# Substitutions in a minibinder against a DUF4440 domain-containing protein

The target was a DUF4440 domain-containing protein from Pseudomonadaceae. Its site spanned helix, strand and loop segments, with nonpolar side chains lying among polar and charged ones.

Target sequence: MDTQKLVNEVLAAEEARRRALIDDNAAKVAEVFAQDLVYVHTSGLIHDRDQYLAYARDVVRYLNVEREGLAVRVYGDTAVMTGYQVNTLQKRGEDAVVRGEGFVTQVWVKGAKGWQISSFHGSRLQG

Starting 83-residue minibinder: SMPLYFEEMGAYLDEKGTEEAKELLREFEADYEEVVRTSGLSGNELFDEMRRRLIRRLRRSGLSSDEQSAYVLYHDIFGQPPQ

Here is the predicted structure of the unmutated complex.
């Protein structure tokens, strides 16, 4: 398998994650994350898959997800993606908005359903 | 600001919170008052210290994942230093 083709597949999967969150499409968001997900927020809050899906569905609205400086390294059926992220978030049912900036490491695993995130780890950038 | 955070989080918990969640807020507010009185922290340093303390309290609590998420999100929205 061409390594660049795999890199492009992972980049496309990340764009699908961005779009699913921005579009508030719970079914598409659920497709992105592996059953064994560990999601570490820049705050230090840690979610498993069900907790994160509930958070994205019930607690927060992703008004925007911005990525910059994405790099992907492939190791067989595993890929490591790093890069900057800015989330524009709103508590559901409220007007206030917050922007959160971080640097993120994501571990993607290719399985029968395509590439899914198994580990998502955000570190807060000092402003 | 932290006073705004306590106001907003308190109102949320009065409507939707468990008794354990309400008790945690009272304890966290006491924590805040002690930090302000004894540390001299302000601005971003105070925000970061209070976030660390909040996460520690939540990890040791019996609060649901949804309650913990709300606690942290409200801190990110309302607890920021004044601009």
């Amino acid at each position: 398998m061409d390594t660049q083709k795999l890199v492009n597949e992972v980049l496309a999967a990340e764009e699908a994650r961005r779009r699913a969150l921005i579009d508030d499409n719970a079914a598409k968001v659920a497709e992105v994350f592996a059953q064994d997900l560990v999601y570490v927020h820049t705050s230090g809050l840690i979610h498993d898959r069900d907790q994160y899906l509930a958070y994205a569905r019930d607690v927060v609205r992703y008004l925007n997800v911005e990525r910059e400086g994405l790099a992907v390294r492939v190791y067989g059926d595993t890929a490591v993606m790093t890069g900057y992220q800015v989330n524009t978030l709103q508590k559901r049912g409220e007007d206030a908005v917050v922007r959160g900036e971080g640097f993120v490491t994501q571990v993607w695993v290719k399985g029968a359903k395509g590439w899914q995130i198994s580990s998502f780890h955000g570190s807060r950038l000092q402003g | 600001s932290m006073p705004l955070y306590f106001e907003e989080m308190g109102a949320y918990l009065d409507e939707k919170g468990t008794e354990e969640a309400k008790e945690l807020l009272r304890e966290f507010e006491a924590d805040y008052e002690e930090v302000v009185r004894t540390s001299g922290l302000s601005g971003n340093e105070l925000f970061d210290e209070m976030r660390r303390r909040l996460i520690r309290r939540l990890r040791r609590s019996g609060l649901s994942s949804d309650e913990q998420s709300a606690y942290v999100l409200y801190h990110d929205i309302f607890g920021q230093p004044p601009q």

All structures and binding effects were predicted by computation, and none was measured experimentally.

The starting binder met the target through helices 3 and 4. On helix 3, Asp48, Arg51 and Ile55 contacted target Arg124, Ser43 and Leu45, respectively. Helix 4 ran from target Gln51, past Leu45 and Val59, toward Lys91, Ala96 and Val98. Each mutant was compared with the template, the best design up to that point, which was initially the starting binder. Substitutions were carried forward only where stated.

## S69M

S69M was predicted to impair binding severely. Binder Ser69, on helix 4, hydrogen-bonded to target His47 and packed against Tyr55 and Val59, whereas the mutant could not be placed reliably. Methionine is longer and lacks a hydroxyl, so it probably lost the bond and crowded these neighbours.

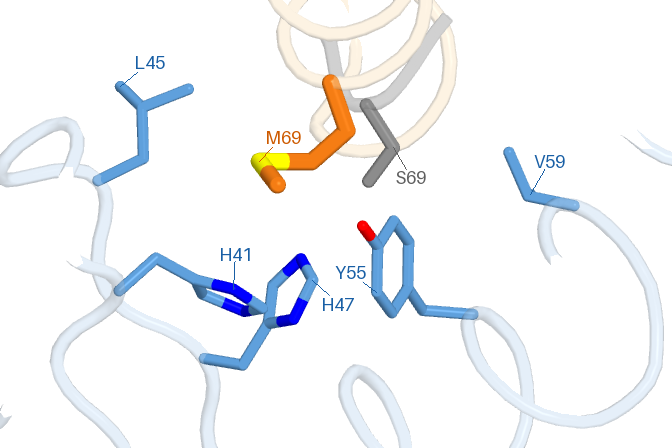
S69M, with the old side chain in gray, the new one in orange, and target His41, Leu45, His47, Tyr55 and Val59 in blue. Throughout, dashed lines are the polar contacts of just the one model drawn; only those that persist from model to model count as bonds in the text.

## Q68R

Q68R was predicted to diminish binding greatly. Gln68 on binder helix 4 only grazed target Leu45, and the mutant had no dependable bound model. A positive charge may have been unwelcome beside leucine, but so slight a contact did not explain the size of the loss.

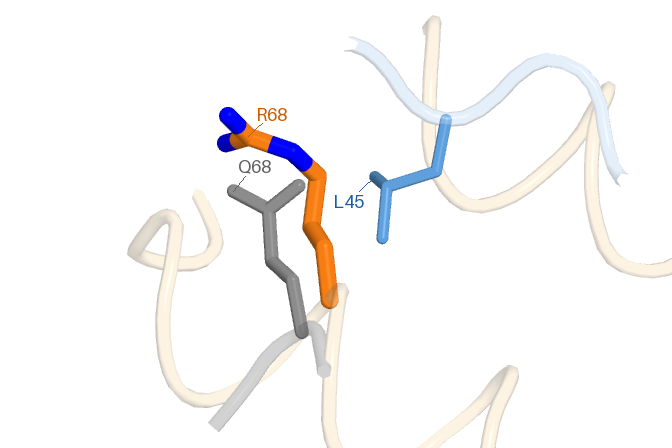
Q68R beside target Leu45.

## Y74K

The Y74K substitution was predicted to be very harmful. Tyr74 on binder helix 4 rested against target Lys91 and hydrogen-bonded to Glu94. The mutant's placement was uncertain. Although lysine could in principle pair with Glu94, it removed the aromatic surface and may have repelled Lys91.

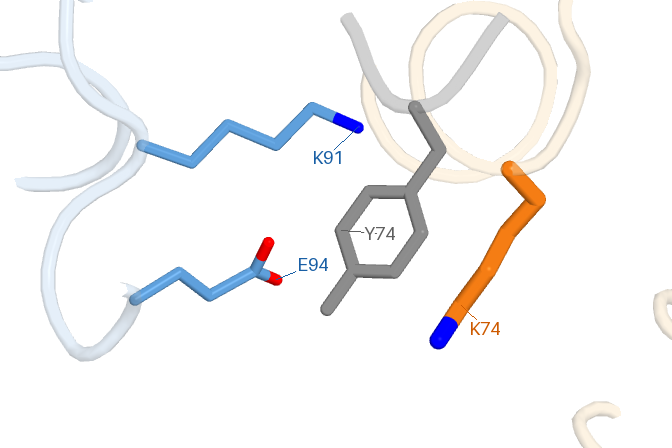
Y74K with target Lys91 and Glu94.

## F47Y + R59K

Together, F47Y + R59K were predicted to impair binding sharply. On binder helix 3, Phe47 had marginal contact with target Arg124, as did Arg59 with target Gly44. Both substitutions were conservative, keeping a ring and a positive charge respectively, yet no convincing complex emerged. The contacts offered no clear cause, and this mutant could not separate the two effects.

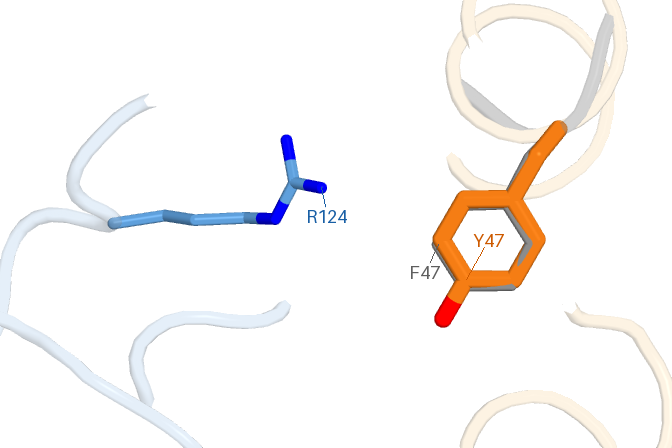
F47Y near target Arg124, with the mutant overlaid on the template's pose.

## L73M

L73M was predicted to diminish binding substantially. Leu73 on binder helix 4 lay against target Val59, Val60 and Lys91, while the methionine's contacts could not be established. Both side chains are nonpolar, which suggested that this patch needed leucine's particular shape as well as its hydrophobicity.

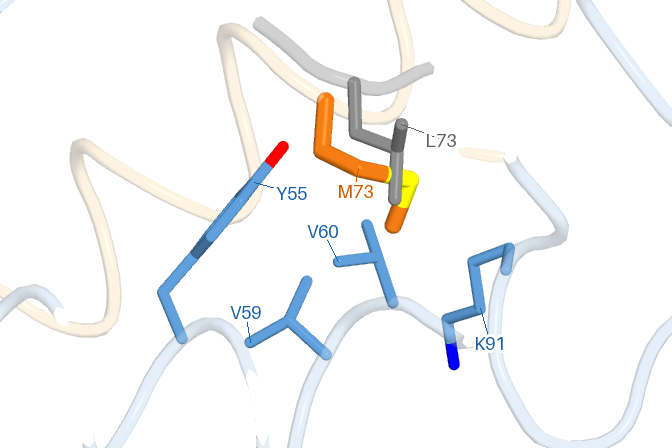
L73M among target Tyr55, Val59, Val60 and Lys91.

## Q68Y

Q68Y was predicted to be harmful, though less so than Q68R. An aromatic ring replaced the binder glutamine at the edge of target Leu45, and the binding mode became uncertain. Tyrosine and arginine are both larger than glutamine, so bulk was a possible shared problem, although the contacts did not demonstrate it.

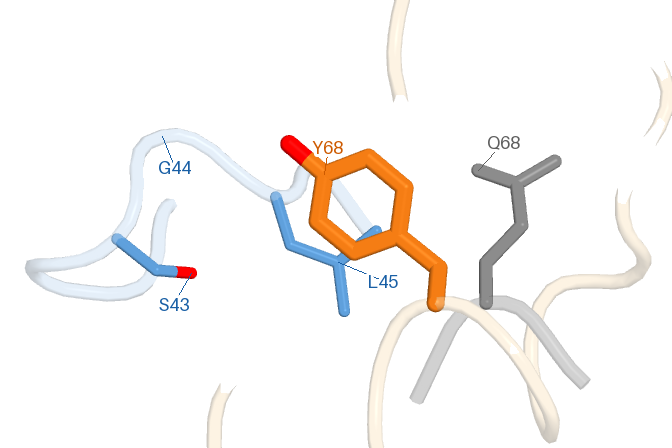
Q68Y with target Ser43, Gly44 and Leu45.

## S65G + L73R

The S65G + L73R mutant was predicted to impair binding greatly. In the template, binder Ser65 touched target Gln51, and binder Leu73 met target Val59, Val60 and Lys91. No reliable arrangement was found for the mutant. Glycine may have loosened helix 4, and arginine would have brought positive charge toward valines and a lysine. Either could have been responsible.

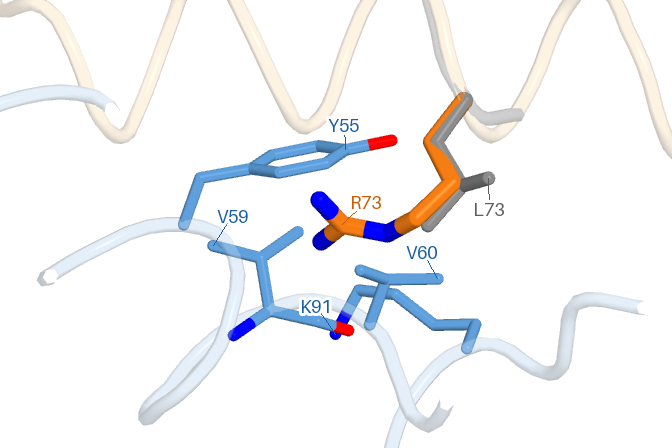
L73R overlaid on the template's pose, with target Tyr55, Val59, Val60 and Lys91.

## F47W + S65Q

F47W + S65Q was predicted to be highly harmful. Both binder side chains grew, one at the fringe of target Arg124 and the other against target Gln51, and the complex could not be modelled with confidence. Crowding was plausible at either position, but neither substitution was isolated.

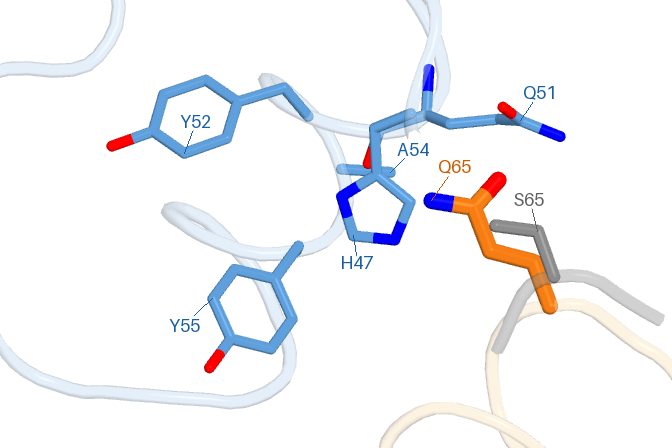
S65Q with target His47, Gln51, Tyr52, Ala54 and Tyr55.

## S65N

S65N was predicted to diminish binding sharply. Binder Ser65 sat against target Gln51, but where the asparagine would sit remained unclear. Its larger amide may have fitted poorly there, or its different backbone preferences may have disturbed helix 4.

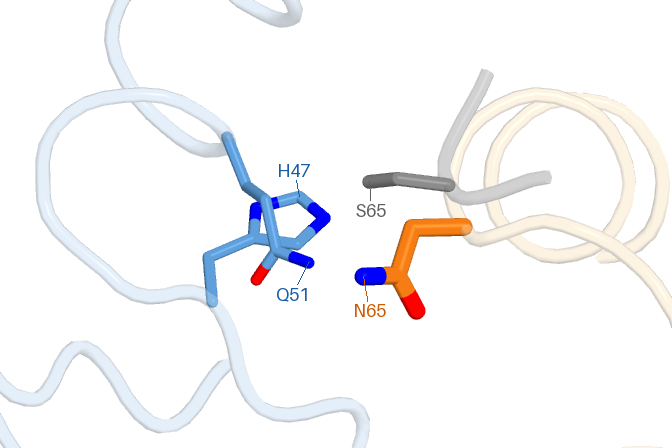
S65N beside target His47 and Gln51.

## S69Y

S69Y was predicted to impair binding heavily. Tyrosine retained a hydroxyl, but much farther from the backbone than the one binder Ser69 offered target His47. The mutant had no trustworthy placement, probably because the ring could not fit the space beside target Tyr55 and Val59.

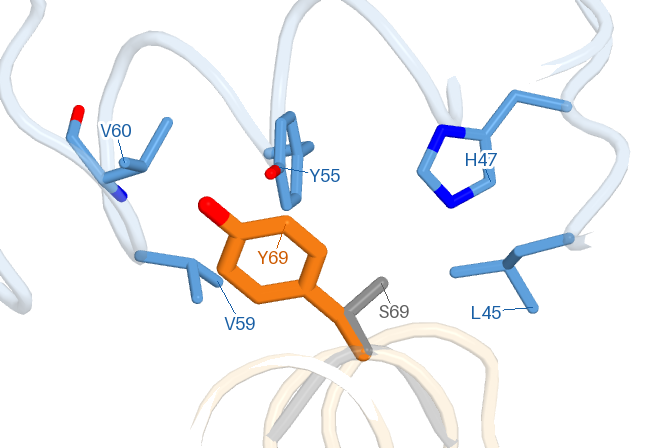
S69Y superimposed on the template's pose, with target Leu45, His47, Tyr55, Val59 and Val60.

## L73I

L73I was predicted to diminish binding severely. Binder Leu73 fitted against target Val59, Val60 and Lys91, but its isomer gave no reliable complex. Isoleucine branches closer to the backbone, so this result, like that of L73M, suggested a requirement for shape.

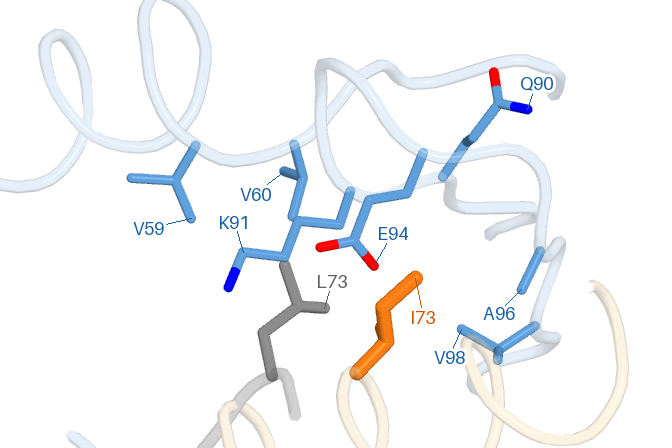
L73I with target Val59, Val60, Gln90, Lys91, Glu94, Ala96 and Val98.

## F47Y

On its own, F47Y was predicted to be very harmful. Adding a hydroxyl to binder Phe47 left the complex poorly defined, which its faint contact with target Arg124 did not explain. This substitution was sufficient to account for the earlier F47Y + R59K result, while the effect of R59K remained unknown.

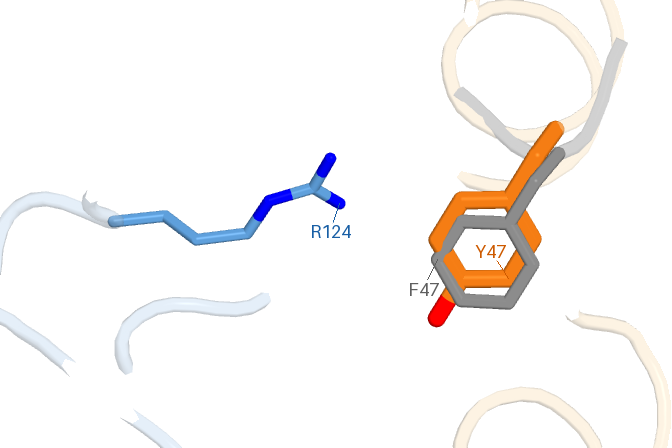
F47Y beside target Arg124.

## A70E

A70E was predicted to boost binding greatly. Ala70 on binder helix 4 had no consistent contact with the target, whereas glutamate formed a salt bridge with target Lys91. Elsewhere, binder Ile77 gained contact with target Ala96, and binder Leu73 lost contact with target Val59. The benefit probably came from giving an opposite charge to a lysine already flanked by binder Leu73 and Tyr74. This mutant became the template.

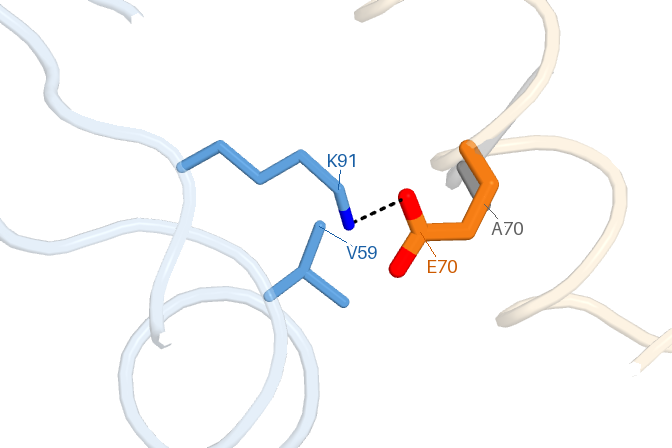
A70E with target Val59 and Lys91.

## S69Q

S69Q was predicted to impair binding sharply. In the new template, binder Ser69 still bonded to target His47 and lay against Tyr55 and Val59, but the glutamine could not be located with confidence. Although an amide can form hydrogen bonds, the side chain was probably too long for this space.

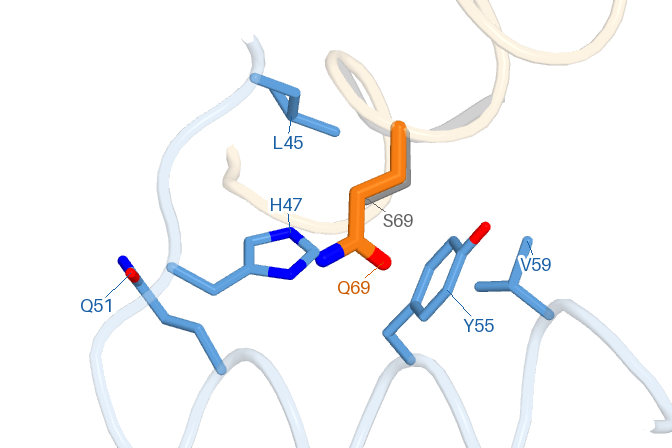
S69Q overlaid on the template's pose, with target Leu45, His47, Gln51, Tyr55 and Val59.

## S69D

The S69D substitution was predicted to be highly harmful. A carboxylate replaced the binder hydroxyl that bonded to target His47, and no clear binding mode remained. Aspartate is short but still larger than serine, and burying its charge against target Tyr55 and Val59 was probably costly.

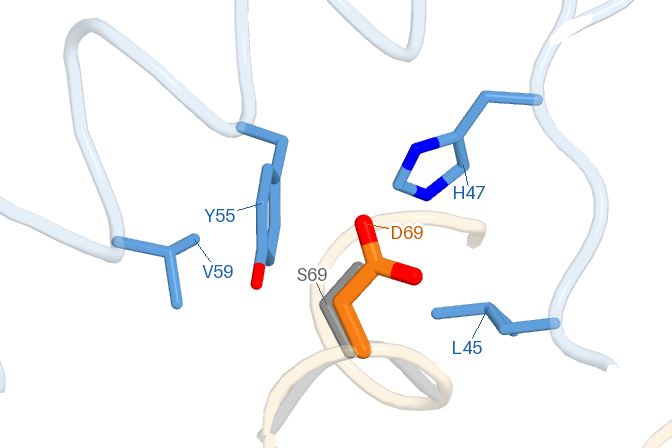
S69D superimposed on the template's pose, with target Leu45, His47, Tyr55 and Val59.

## I77E

I77E was predicted to diminish binding greatly. Ile77 on binder helix 4 covered target Ala96 and Val98, whereas the mutant's contacts were unresolved. These nonpolar residues offer nothing to pair with a carboxylate, so glutamate probably gave up hydrophobic packing without compensation.

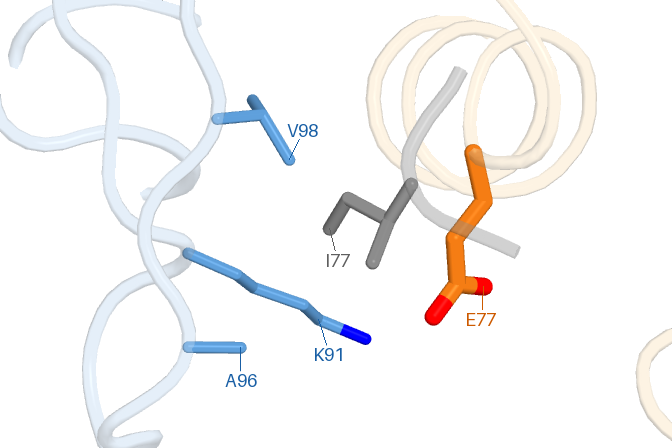
I77E with target Lys91, Ala96 and Val98.

## D66I

D66I was predicted to improve binding. Asp66 on binder helix 4 had sat close to target Asp58, another negative charge, while isoleucine packed against target Ala54 and Val59. Relief of repulsion and the added nonpolar contact may both have contributed. The substitution joined A70E in the template.

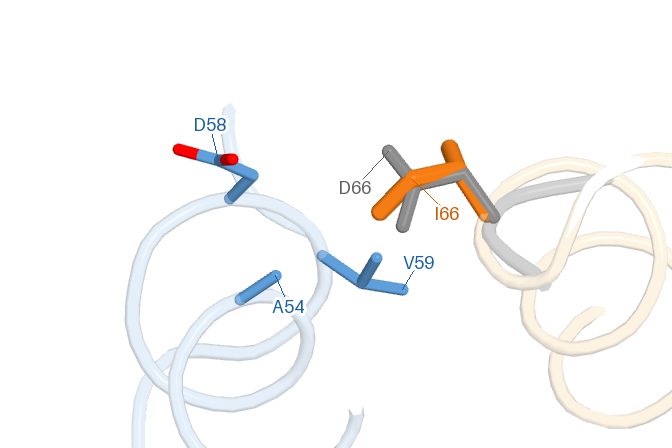
D66I with target Ala54, Asp58 and Val59.

## R51N + F78Y

Together, R51N + F78Y were predicted to be helpful. Arg51 on binder helix 3 had rested against target Ser43. Asparagine kept that contact and added hydrogen bonds to the Ser43 backbone and to target Arg124, whose salt bridge shifted from binder Asp48 to binder Asp76. On helix 4, binder Phe78 had only brushed target Ala96, and tyrosine made similarly light contact with target Ala96 and Glu94.

A short, neutral amide plausibly suited the surroundings of Arg124 better than a second arginine, but neither substitution was tested alone, so the gain could not be assigned. Both were carried into the template.

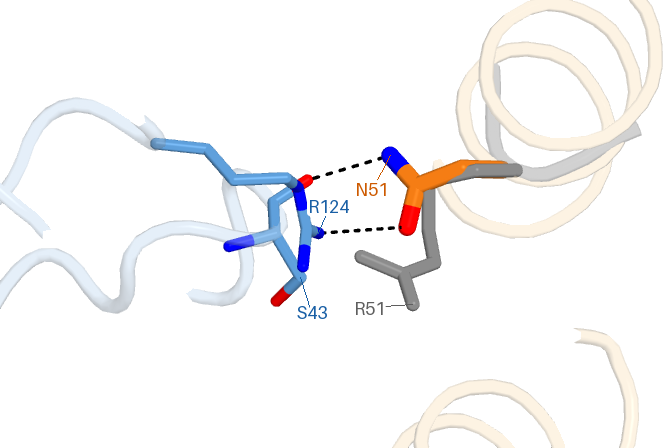
R51N with target Ser43 and Arg124.

## V72D

V72D was predicted to impair binding severely. Val72 on binder helix 4 made a nonpolar contact with target Leu45, and the mutant could not be positioned dependably. Aspartate probably lost this packing and would have had to shed water to approach the leucine.

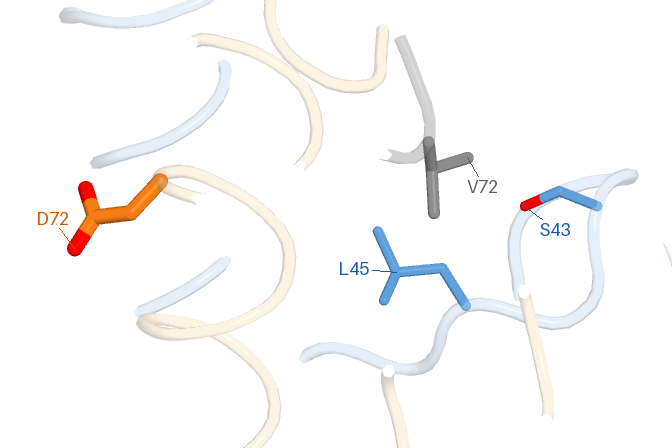
V72D overlaid on the template's pose, with target Ser43 and Leu45.

## R51N + D66I + A70E + F78Y

The best design overall carried R51N + D66I + A70E + F78Y. It was predicted to bind far better than the starting binder, and its interface was modelled with confidence.

Final sequence: SMPLYFEEMGAYLDEKGTEEAKELLREFEADYEEVVRTSGLSGNELFDEMNRRLIRRLRRSGLSSIEQSEYVLYHDIYGQPPQ

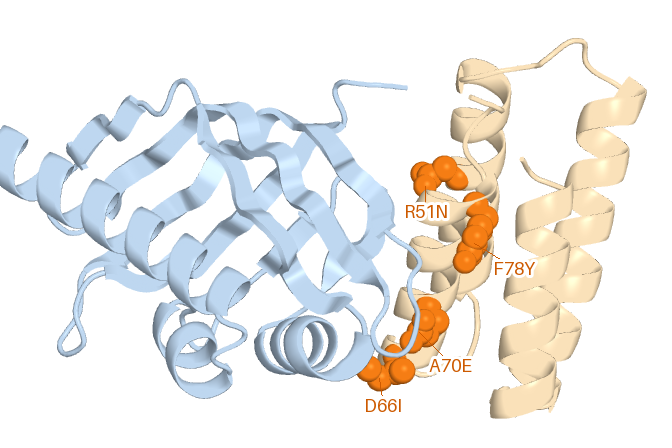
The final complex, with the target in pale blue, the binder in pale orange and the side chains that differ from the start as orange spheres.

## What the predictions favored

Binder helix 4 carried most of the interface. The predictions favored nonpolar side chains on the target's nonpolar patches: binder Ile66 on Ala54 and Val59, binder Val72 on Leu45, binder Leu73 on Val60, and binder Ile77 on Ala96 and Val98. Around target Lys91, they favored an acidic partner at binder position 70 and a tyrosine at 74, which also bonded to target Glu94. Small serines were preferred at binder positions 65 and 69, facing target Gln51 and His47. Near target Ser43 and Arg124, the favored design offered Phe47, the acidic Asp76 and the neutral Asn51, although the support for Asn51 was shared with Tyr78.

The predictions disfavored larger side chains at binder positions 65, 68 and 69, acids at 69, 72 and 77, and like charges near target Asp58 or Lys91. Even close relatives of binder Leu73 and Phe47 were predicted to be very harmful in the starting design, suggesting that similar chemistry alone was not enough at these positions.